# Mutating a minibinder against a cysteine hydrolase family protein

The target is a cysteine hydrolase family protein from Faecalibacillus intestinalis.

Target sequence: MKKLLIVVDYQKDFVNGSLGFKEAEDLDEYLASLIDQYHQNKDDVIFTFDTHQNNYLETQEGKNLPIEHCIKNSDGWELYGKVNTAKKEYDICIEKTTFGSLELGNYLKGKAYSQNMLIL

Starting binder: QSFVDFLPELLELVKNNEFNKAMMARLRRIQINGDKANKKDKSELEKLKEQVEEALEEADDSDIGKIRILKKMLSIIEIALELMEAIENQ

Backbone model:
Amino acid sequence: MKKLLIVVDYQKDFVNGSLGFKEAEDLDEYLASLIDQYHQNKDDVIFTFDTHQNNYLETQEGKNLPIEHCIKNSDGWELYGKVNTAKKEYDICIEKTTFGSLELGNYLKGKAYSQNMLIL
Amino acid sequence: QSFVDFLPELLELVKNNEFNKAMMARLRRIQINGDKANKKDKSELEKLKEQVEEALEEADDSDIGKIRILKKMLSIIEIALELMEAIENQ
Repeated sequence: MKKLLIVVDYQKDFVNGSLGFKEAEDLDEYLASLIDQYHQNKDDVIFTFDTHQNNYLETQEGKNLPIEHCIKNSDGWELYGKVNTAKKEYDICIEKTTFGSLELGNYLKGKAYSQNMLIL
Repeated sequence: QSFVDFLPELLELVKNNEFNKAMMARLRRIQINGDKANKKDKSELEKLKEQVEEALEEADDSDIGKIRILKKMLSIIEIALELMEAIENQ
């Protein structure tokens, strides 16, 4: 039975950008190595992306947190550092908005994993 | 330290503005065993989700650091609940 790694929102804006912090940067090399191990073992890796549009500051979340971050296709939306390099084209990417978490649940339906891991 | 045990401690620190960036770095491996669905853990996460949502509503709009961390906690909890639901239905 395969293992699953879920890499949660390891995007530049959450690592060294507008909402970043130093301790998140320190995770980069370890997480990239773990992703490589999962690929070598033919285990699965899923990336989640916090994702907003250019009207973020006009949204309800943007009124509550008035710092633009993770705007789709911006530099800050991209995965950080070595984690970005470790990602493969076939890895599943789930984009999350203020309204959307159902994509992950739908993807996981009928899948069986021996171990599931979430990393910030 | 398991995810279900760690997050309530983190929430309390964040609510009291005692959280520091070192606590975020301690979020490393959250393992949810694929062959062990735990209804108690799921119930605890659902309660925690409500508590984080309440803390987020109560946070001062100017307290960007607190809101940032609460938003990350909510995202992690929601993903964990989706994963536990998928495991439970296997």

Effects on binding are judged from computed models of the complex, so structures and outcomes alike are predictions, not measurements.

## Design 1: N20D+G34P

Q: Binder N20 has no stable target contact, while G34 pairs backbones with target S114. Does N20D+G34P favour predicted binding or disfavour it, relative to the incumbent (the best design so far, here the start)?

A: Neither, it seems, so the incumbent stays. D20 makes no stable contact either. P34, lacking a backbone NH, rests against S114 instead of hydrogen-bonding, which suggests that this bond is dispensable.

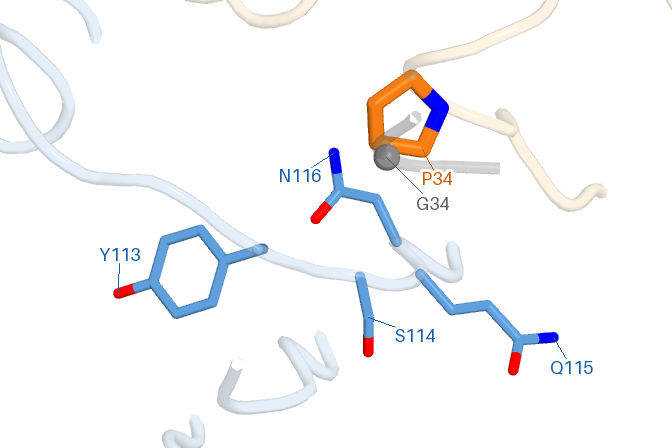
G34P near target Y113, S114, Q115 and N116, with the old side chain gray, the new one orange and target residues blue. The close-ups each come from a single predicted structure, whose polar contacts are dashed; some don't hold up in repeat predictions, and the text doesn't count them.

## Design 2: L83Y

Q: L83, in binder helix 4, contacts target I6, L108 and N116. Would you keep the L83Y variant or drop it?

A: Either way; predicted binding doesn't shift, and L83 stays. Tyrosine still meets L108 and hydrogen-bonds to N116 but loses I6, perhaps an even trade.

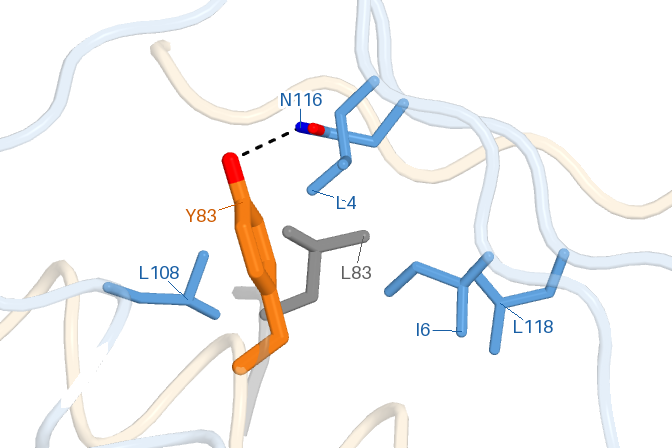
L83Y among target I6, L108, N116 and L118.

## Design 3: R28M

Q: Binder loop residue R28 lies against target L27. Say what R28M does to the modelled interaction.

A: Nothing notable; the interaction holds, and R28 stays. Methionine reaches target Y10, F21, A24 and L27. This largely nonpolar patch suits it chemically, yet the extra contacts bring no evident benefit.

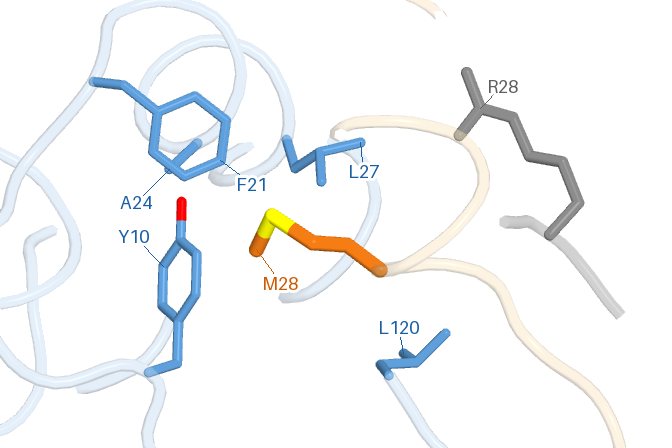
R28M near target Y10, F21, A24 and L27, with the old binder overlaid on the new pose.

## Design 4: R28I+I67H

Q: Binder R28 contacts target L27, and I67, in helix 4, contacts target L65. Is R28I+I67H predicted to strengthen or weaken binding?

A: Neither; predicted binding stays about the same, and the incumbent remains. I28 touches target L120 and pairs with its backbone, while H67 hydrogen-bonds to the target N64 backbone. The new contacts may simply replace the old.

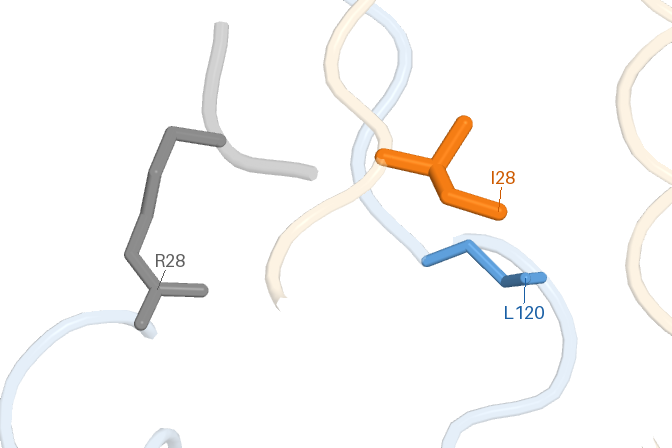
R28I beside target L120, with the old binder overlaid on the new pose.

## Design 5: R29Y+D61E+I64L+Q90I

Q: In the binder's loops, R29 grazes target Y30 and L118, and D61 grazes N64. Binder I64 contacts target I67, and the terminal Q90 touches A112 and hydrogen-bonds to the K111 backbone. Is this variant a stronger predicted binder than the incumbent?

A: No, weaker, so it is dropped. Y29 meets target M117, and E61 and L64 keep similar contacts, but I90 has no stable partner. Binder K21 and M24 also leave target E23 and F21. Losing the terminal hydrogen bond may contribute, though no mutation is isolated.

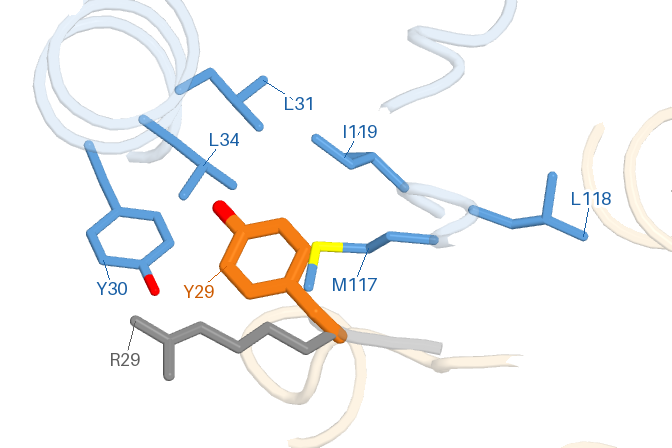
R29Y near target Y30, M117, L118 and I119.

## Design 6: I76V

Q: I76, in binder helix 4, rests on target L120. Is the I76V variant expected to bind worse?

A: No, about equally, and I76 stays. Valine still reaches L120, so isoleucine's extra carbon appears unnecessary.

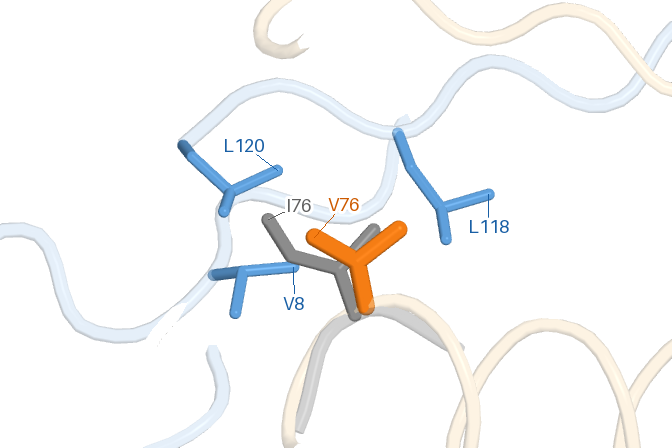
I76V near target V8, L118 and L120.

## Design 7: I30V

Q: I30, in the binder's strand, pairs backbones with target L118. Does I30V favour predicted binding or disfavour it?

A: Neither, it seems, and I30 stays. The pairing survives, probably because it uses main-chain atoms and both β-branched residues suit a strand.

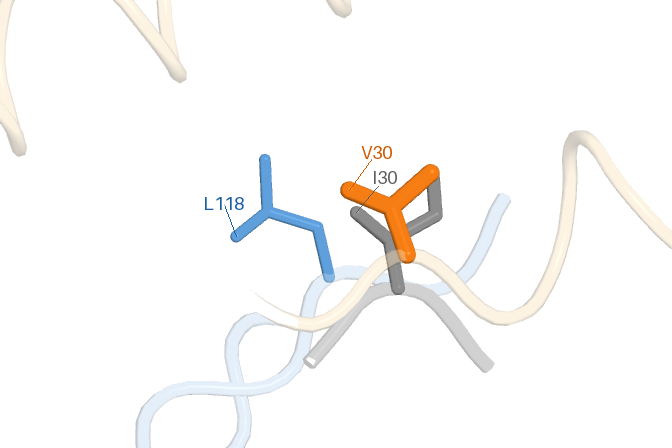
I30V beside target L118.

## Design 8: L56F+I76K

Q: L56, in binder helix 3, has no stable target contact, and I76 touches target L120. Would you keep L56F+I76K or drop it?

A: Keep it; predicted binding improves, making this the incumbent. F56 lies against target N64 and F99, with a backbone hydrogen bond to N64. K76 still touches L120 and hydrogen-bonds to its backbone, and binder K71 and L74 gain target T98. The aromatic ring's reach and lysine's polar tip may both help, but their effects cannot be separated.

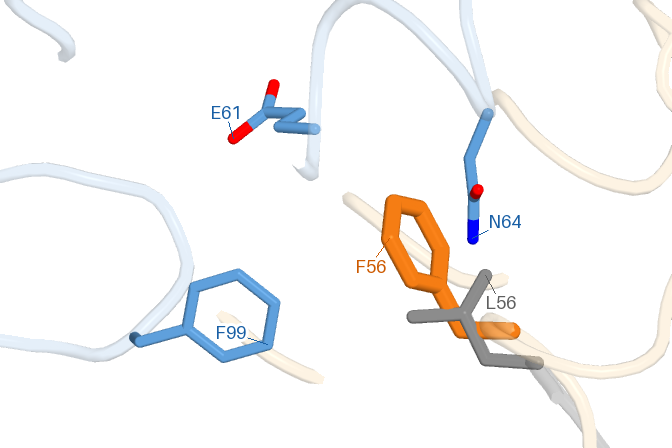
L56F near target E61, N64 and F99.

## Design 9: A55E+E57K+D61P+E78A

Q: In binder helix 3, A55 has no stable contact and E57 skims target N64. Binder D61 skims target K63, N64 and P66, while E78, in helix 4, touches F99 and G100. Say what these mutations do to the modelled interaction.

A: They tighten it, and all carry forward in the new incumbent. P61 settles against target P66, A78 retains F99, and binder E82 picks up G100. E55 and K57 still make little or no contact. Proline may stiffen its loop, and alanine removes a charge beside a nonpolar ring, but neither is tested alone.

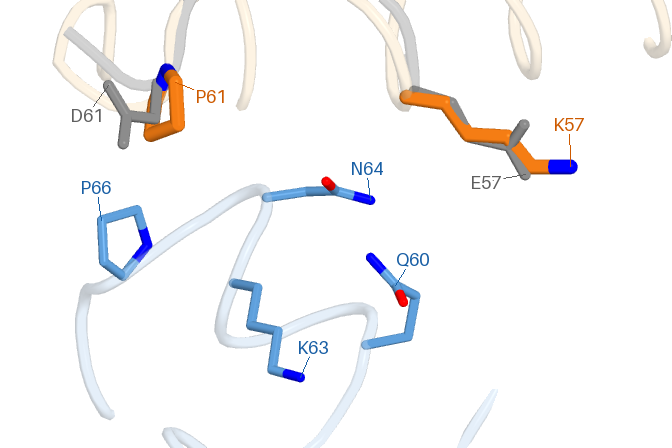
D61P and E57K near target Q60, K63, N64 and P66.

## Design 10: D35N+R68Y+A78Q+L83A

Q: Binder loop residue D35 touches target Q115 and hydrogen-bonds to the N116 backbone. In helix 4, R68 touches target F21 and hydrogen-bonds to the L19 and G20 backbones, A78 meets F99, and L83 now meets M117 and I119. Is this variant predicted to strengthen or weaken binding?

A: Predicted to weaken it greatly, so it is discarded. Y68 contacts target F14 and L19 without arginine's hydrogen bonds, and A83 hardly reaches L108. N35 shifts to S114 and Q115, while Q78 touches F99 and G100. The lost arginine bonds and the shrunken nonpolar side chain at 83 are both plausible causes.

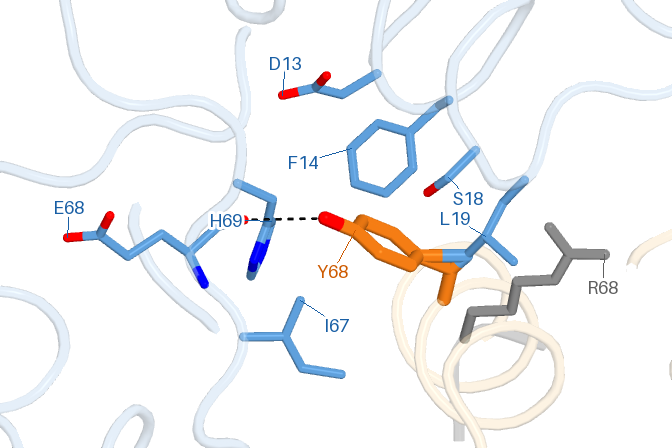
R68Y near target F14, L19, I67 and H69.

## Design 11: K71E

Q: K71, in binder helix 4, forms salt bridges with target D50 and E61, hydrogen-bonds to H52 and H69, and touches F14 and F99. Is the K71E variant a stronger predicted binder than the incumbent?

A: No, far weaker, and K71 stays. Glutamate loses that network and places a negative charge near D50 and E61. This lone mutation most likely turns attraction into repulsion.

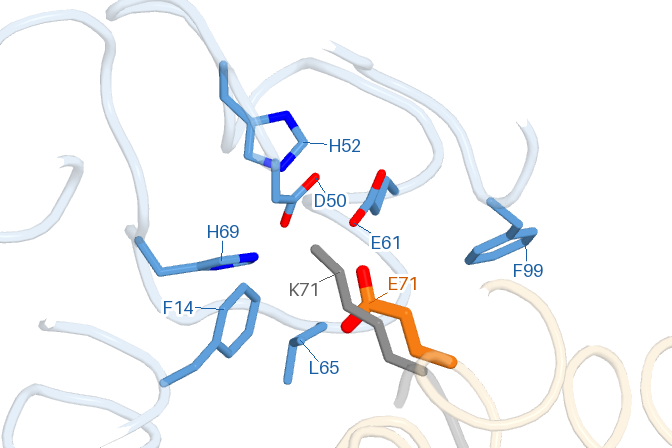
K71E among target F14, D50, H52, E61, H69 and F99.

## Design 12: K21R+Q31L+I67Q+L74W

Q: K21, in binder helix 2, touches target E23. Strand residue Q31 hydrogen-bonds to target Y30 and contacts L118 and L120. In helix 4, I67 meets target N64 and L65, and L74 meets F99. Is this variant expected to bind worse?

A: Yes, worse, so it is dropped. The pose shifts, R21 and L31 have no stable contacts, and binder I32 loses its backbone pairing with target I119. Q67 hydrogen-bonds to the target N64 backbone and W74 covers T98 and F99, apparently too little to offset the losses around the strand and helix 2.

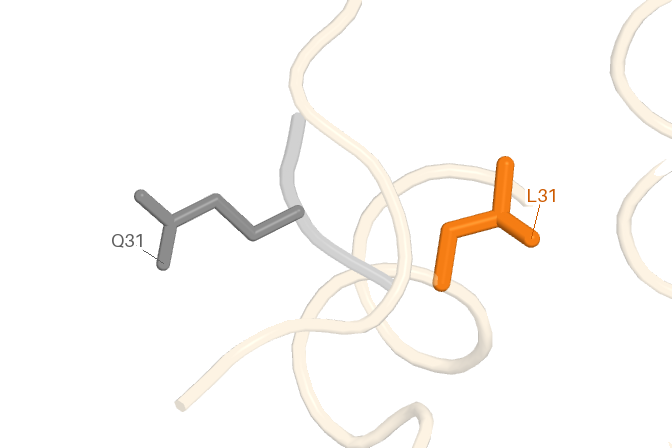
Q31L, with the old binder overlaid on the new pose and no target residue near enough to draw.

## Design 13: R68T+I79F

Q: Binder R68 hydrogen-bonds to the target L19 and G20 backbones, and I79, also in helix 4, nestles among target I6, V8, L104 and I119. Does R68T+I79F favour predicted binding or disfavour it?

A: It strongly disfavours it, and the incumbent stays. The pose shifts, and T68 meets target N64 and L65 instead. F79 keeps V8 and L104 but trades I6 and I119 for T48, K96 and S101. Threonine may be too short for arginine's role, phenylalanine too bulky for isoleucine's, or both.

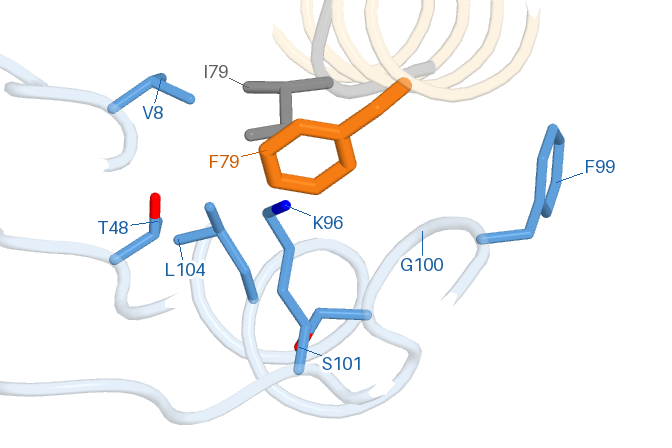
I79F among target V8, T48, K96, S101 and L104.

## Design 14: R29P

Q: R29, in the loop before the binder's strand, now touches target L27. Would you keep the R29P variant or drop it?

A: Keep it; predicted binding improves, and it becomes the incumbent. P29 rests on target M117, and the pose shifts so that binder M23 and R26 meet target F21, while M24 moves to E23. Y29 also reached M117 in design 5, amid other mutations, so proline's rigidity may matter more than that contact.

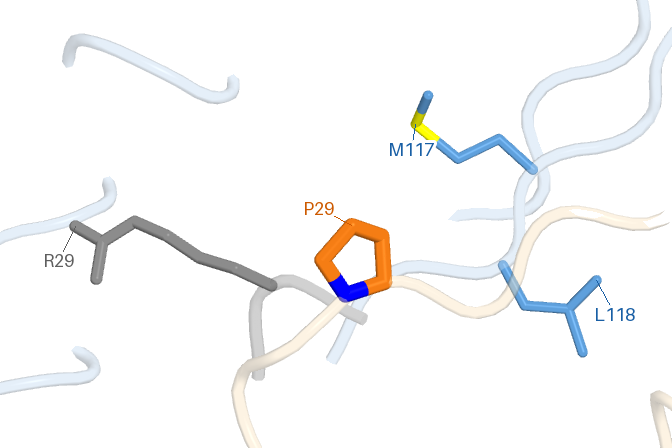
R29P near target M117 and L118, with the old binder overlaid on the new pose.

## Design 15: I67L+A78G

Q: Binder I67 contacts target N64 and L65, and A78 contacts F99. Say what I67L+A78G does to the modelled interaction.

A: It loosens it, so the incumbent stays. L67 keeps only L65, and G78 scarcely reaches F99 or G100. The binder's strand also slips, with I30 pairing to target I119 instead of L118. Glycine may destabilise helix 4, but the local contacts don't explain the slip.

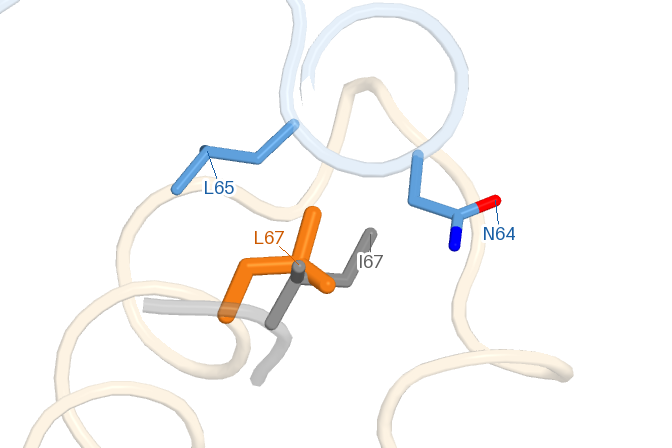
I67L beside target N64 and L65.

## Design 16: I30K+A78D+L83M+A86Y

Q: Binder I30 pairs with target L118. In helix 4, A78 touches target F99, L83 touches L108 and N116, and A86 touches L108. Is this variant predicted to strengthen or weaken binding?

A: Predicted to weaken it, so it is dropped. M83 spreads across target L4, I6, L104, L108 and M117, and Y86 hydrogen-bonds to the L108 and K111 backbones. However, D78 loses F99, K30 pairs with I119, and binder I32 and G34 lose their pairing with target N116 and S114. These losses may outweigh the added packing.

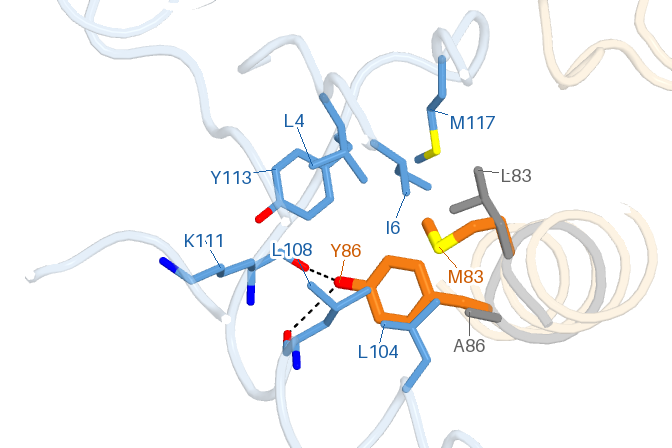
L83M and A86Y near target L4, I6, L104, L108, K111 and Y113.

## Design 17: K71E

Q: In the incumbent carrying P29, binder K71 engages target F14, D50, H52, E61, H69 and F99. Is K71E a stronger predicted binder in this background?

A: No, far weaker again, and K71 stays. E71 touches F99 but sits near the like-charged D50 and loses the salt bridges and hydrogen bonds. The site's preference for positive charge seems to survive the changed pose.

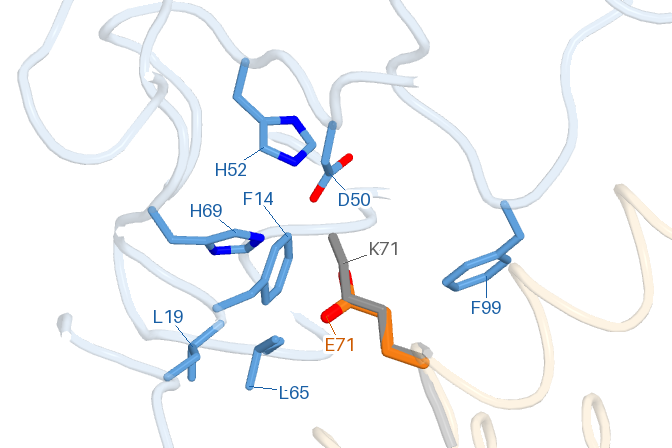
K71E near target F14, D50, H52, H69 and F99.

## Design 18: K71Q+L83V+I87V+Q90N

Q: Binder K71 forms salt bridges with target D50 and E61. Further along, L83 touches target L108 and N116, I87 brushes N116, and Q90 engages K111 and A112. Is this variant expected to bind worse?

A: Yes, much worse, so it is discarded. Q71 keeps target F14 and F99 but none of the polar network. V83 and V87 both reach M117, N90 loses the K111 hydrogen bond, and the strand slips again. Even neutralising position 71 may be costly, although the other mutations could share the blame.

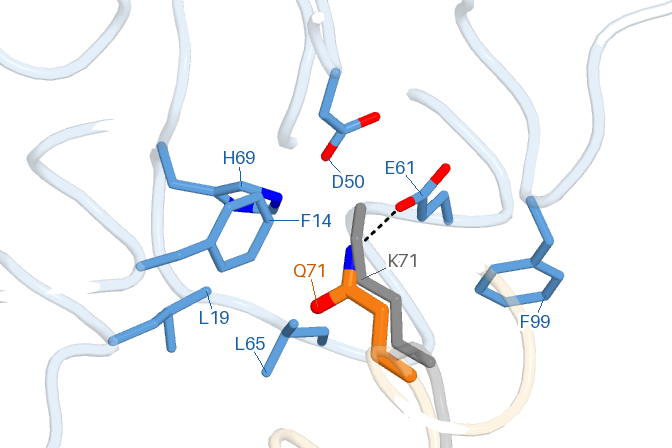
K71Q near target F14, D50, E61, H69 and F99.

## What this target wants from a binder

Design 14 is the best overall, with a confidently modelled interface and far better predicted binding than the start. It carries R29P+A55E+L56F+E57K+D61P+I76K+E78A.

Final binder: QSFVDFLPELLELVKNNEFNKAMMARLRPIQINGDKANKKDKSELEKLKEQVEEEFKEADPSDIGKIRILKKMLSKIAIALELMEAIENQ

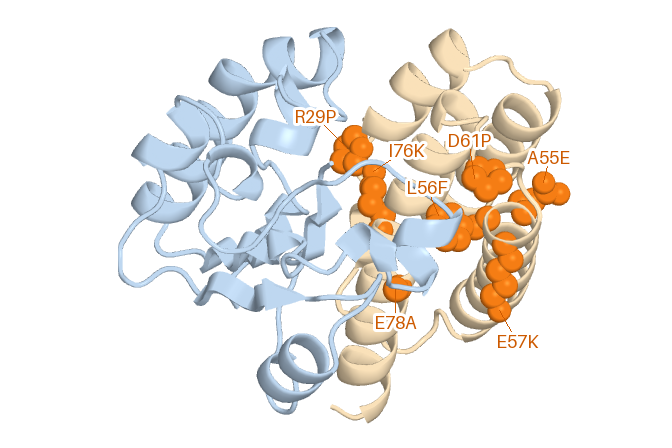
The final complex, with the target pale blue, the binder pale orange and side chains that differ from the start as orange spheres.

Above all, the predictions favour lysine at binder position 71, facing target D50, E61, H52 and H69. With less certainty, since their replacements come in groups, they favour arginine at 68 for the target L19 and G20 backbones, a branched aliphatic residue at 79 for I6, V8 and L104, and glutamine at 90 for the K111 backbone. Position 83 accepts leucine or tyrosine against target L108.

Binder residues 30 to 34 pair backbones with target S114 to L118 in the best design, and the predictions favour proline just ahead of them, at 29. Binder F56 and A78 against target F99, P61 against P66 and K76 against L120 are favoured as parts of combinations.

The predictions argue most firmly against an acid at binder position 71. They also caution against a neutral residue there, replacing R68, bulk at 79, small side chains at 83, and glycine or aspartate at 78. Extra contacts alone, as with R28M, need not improve predicted binding.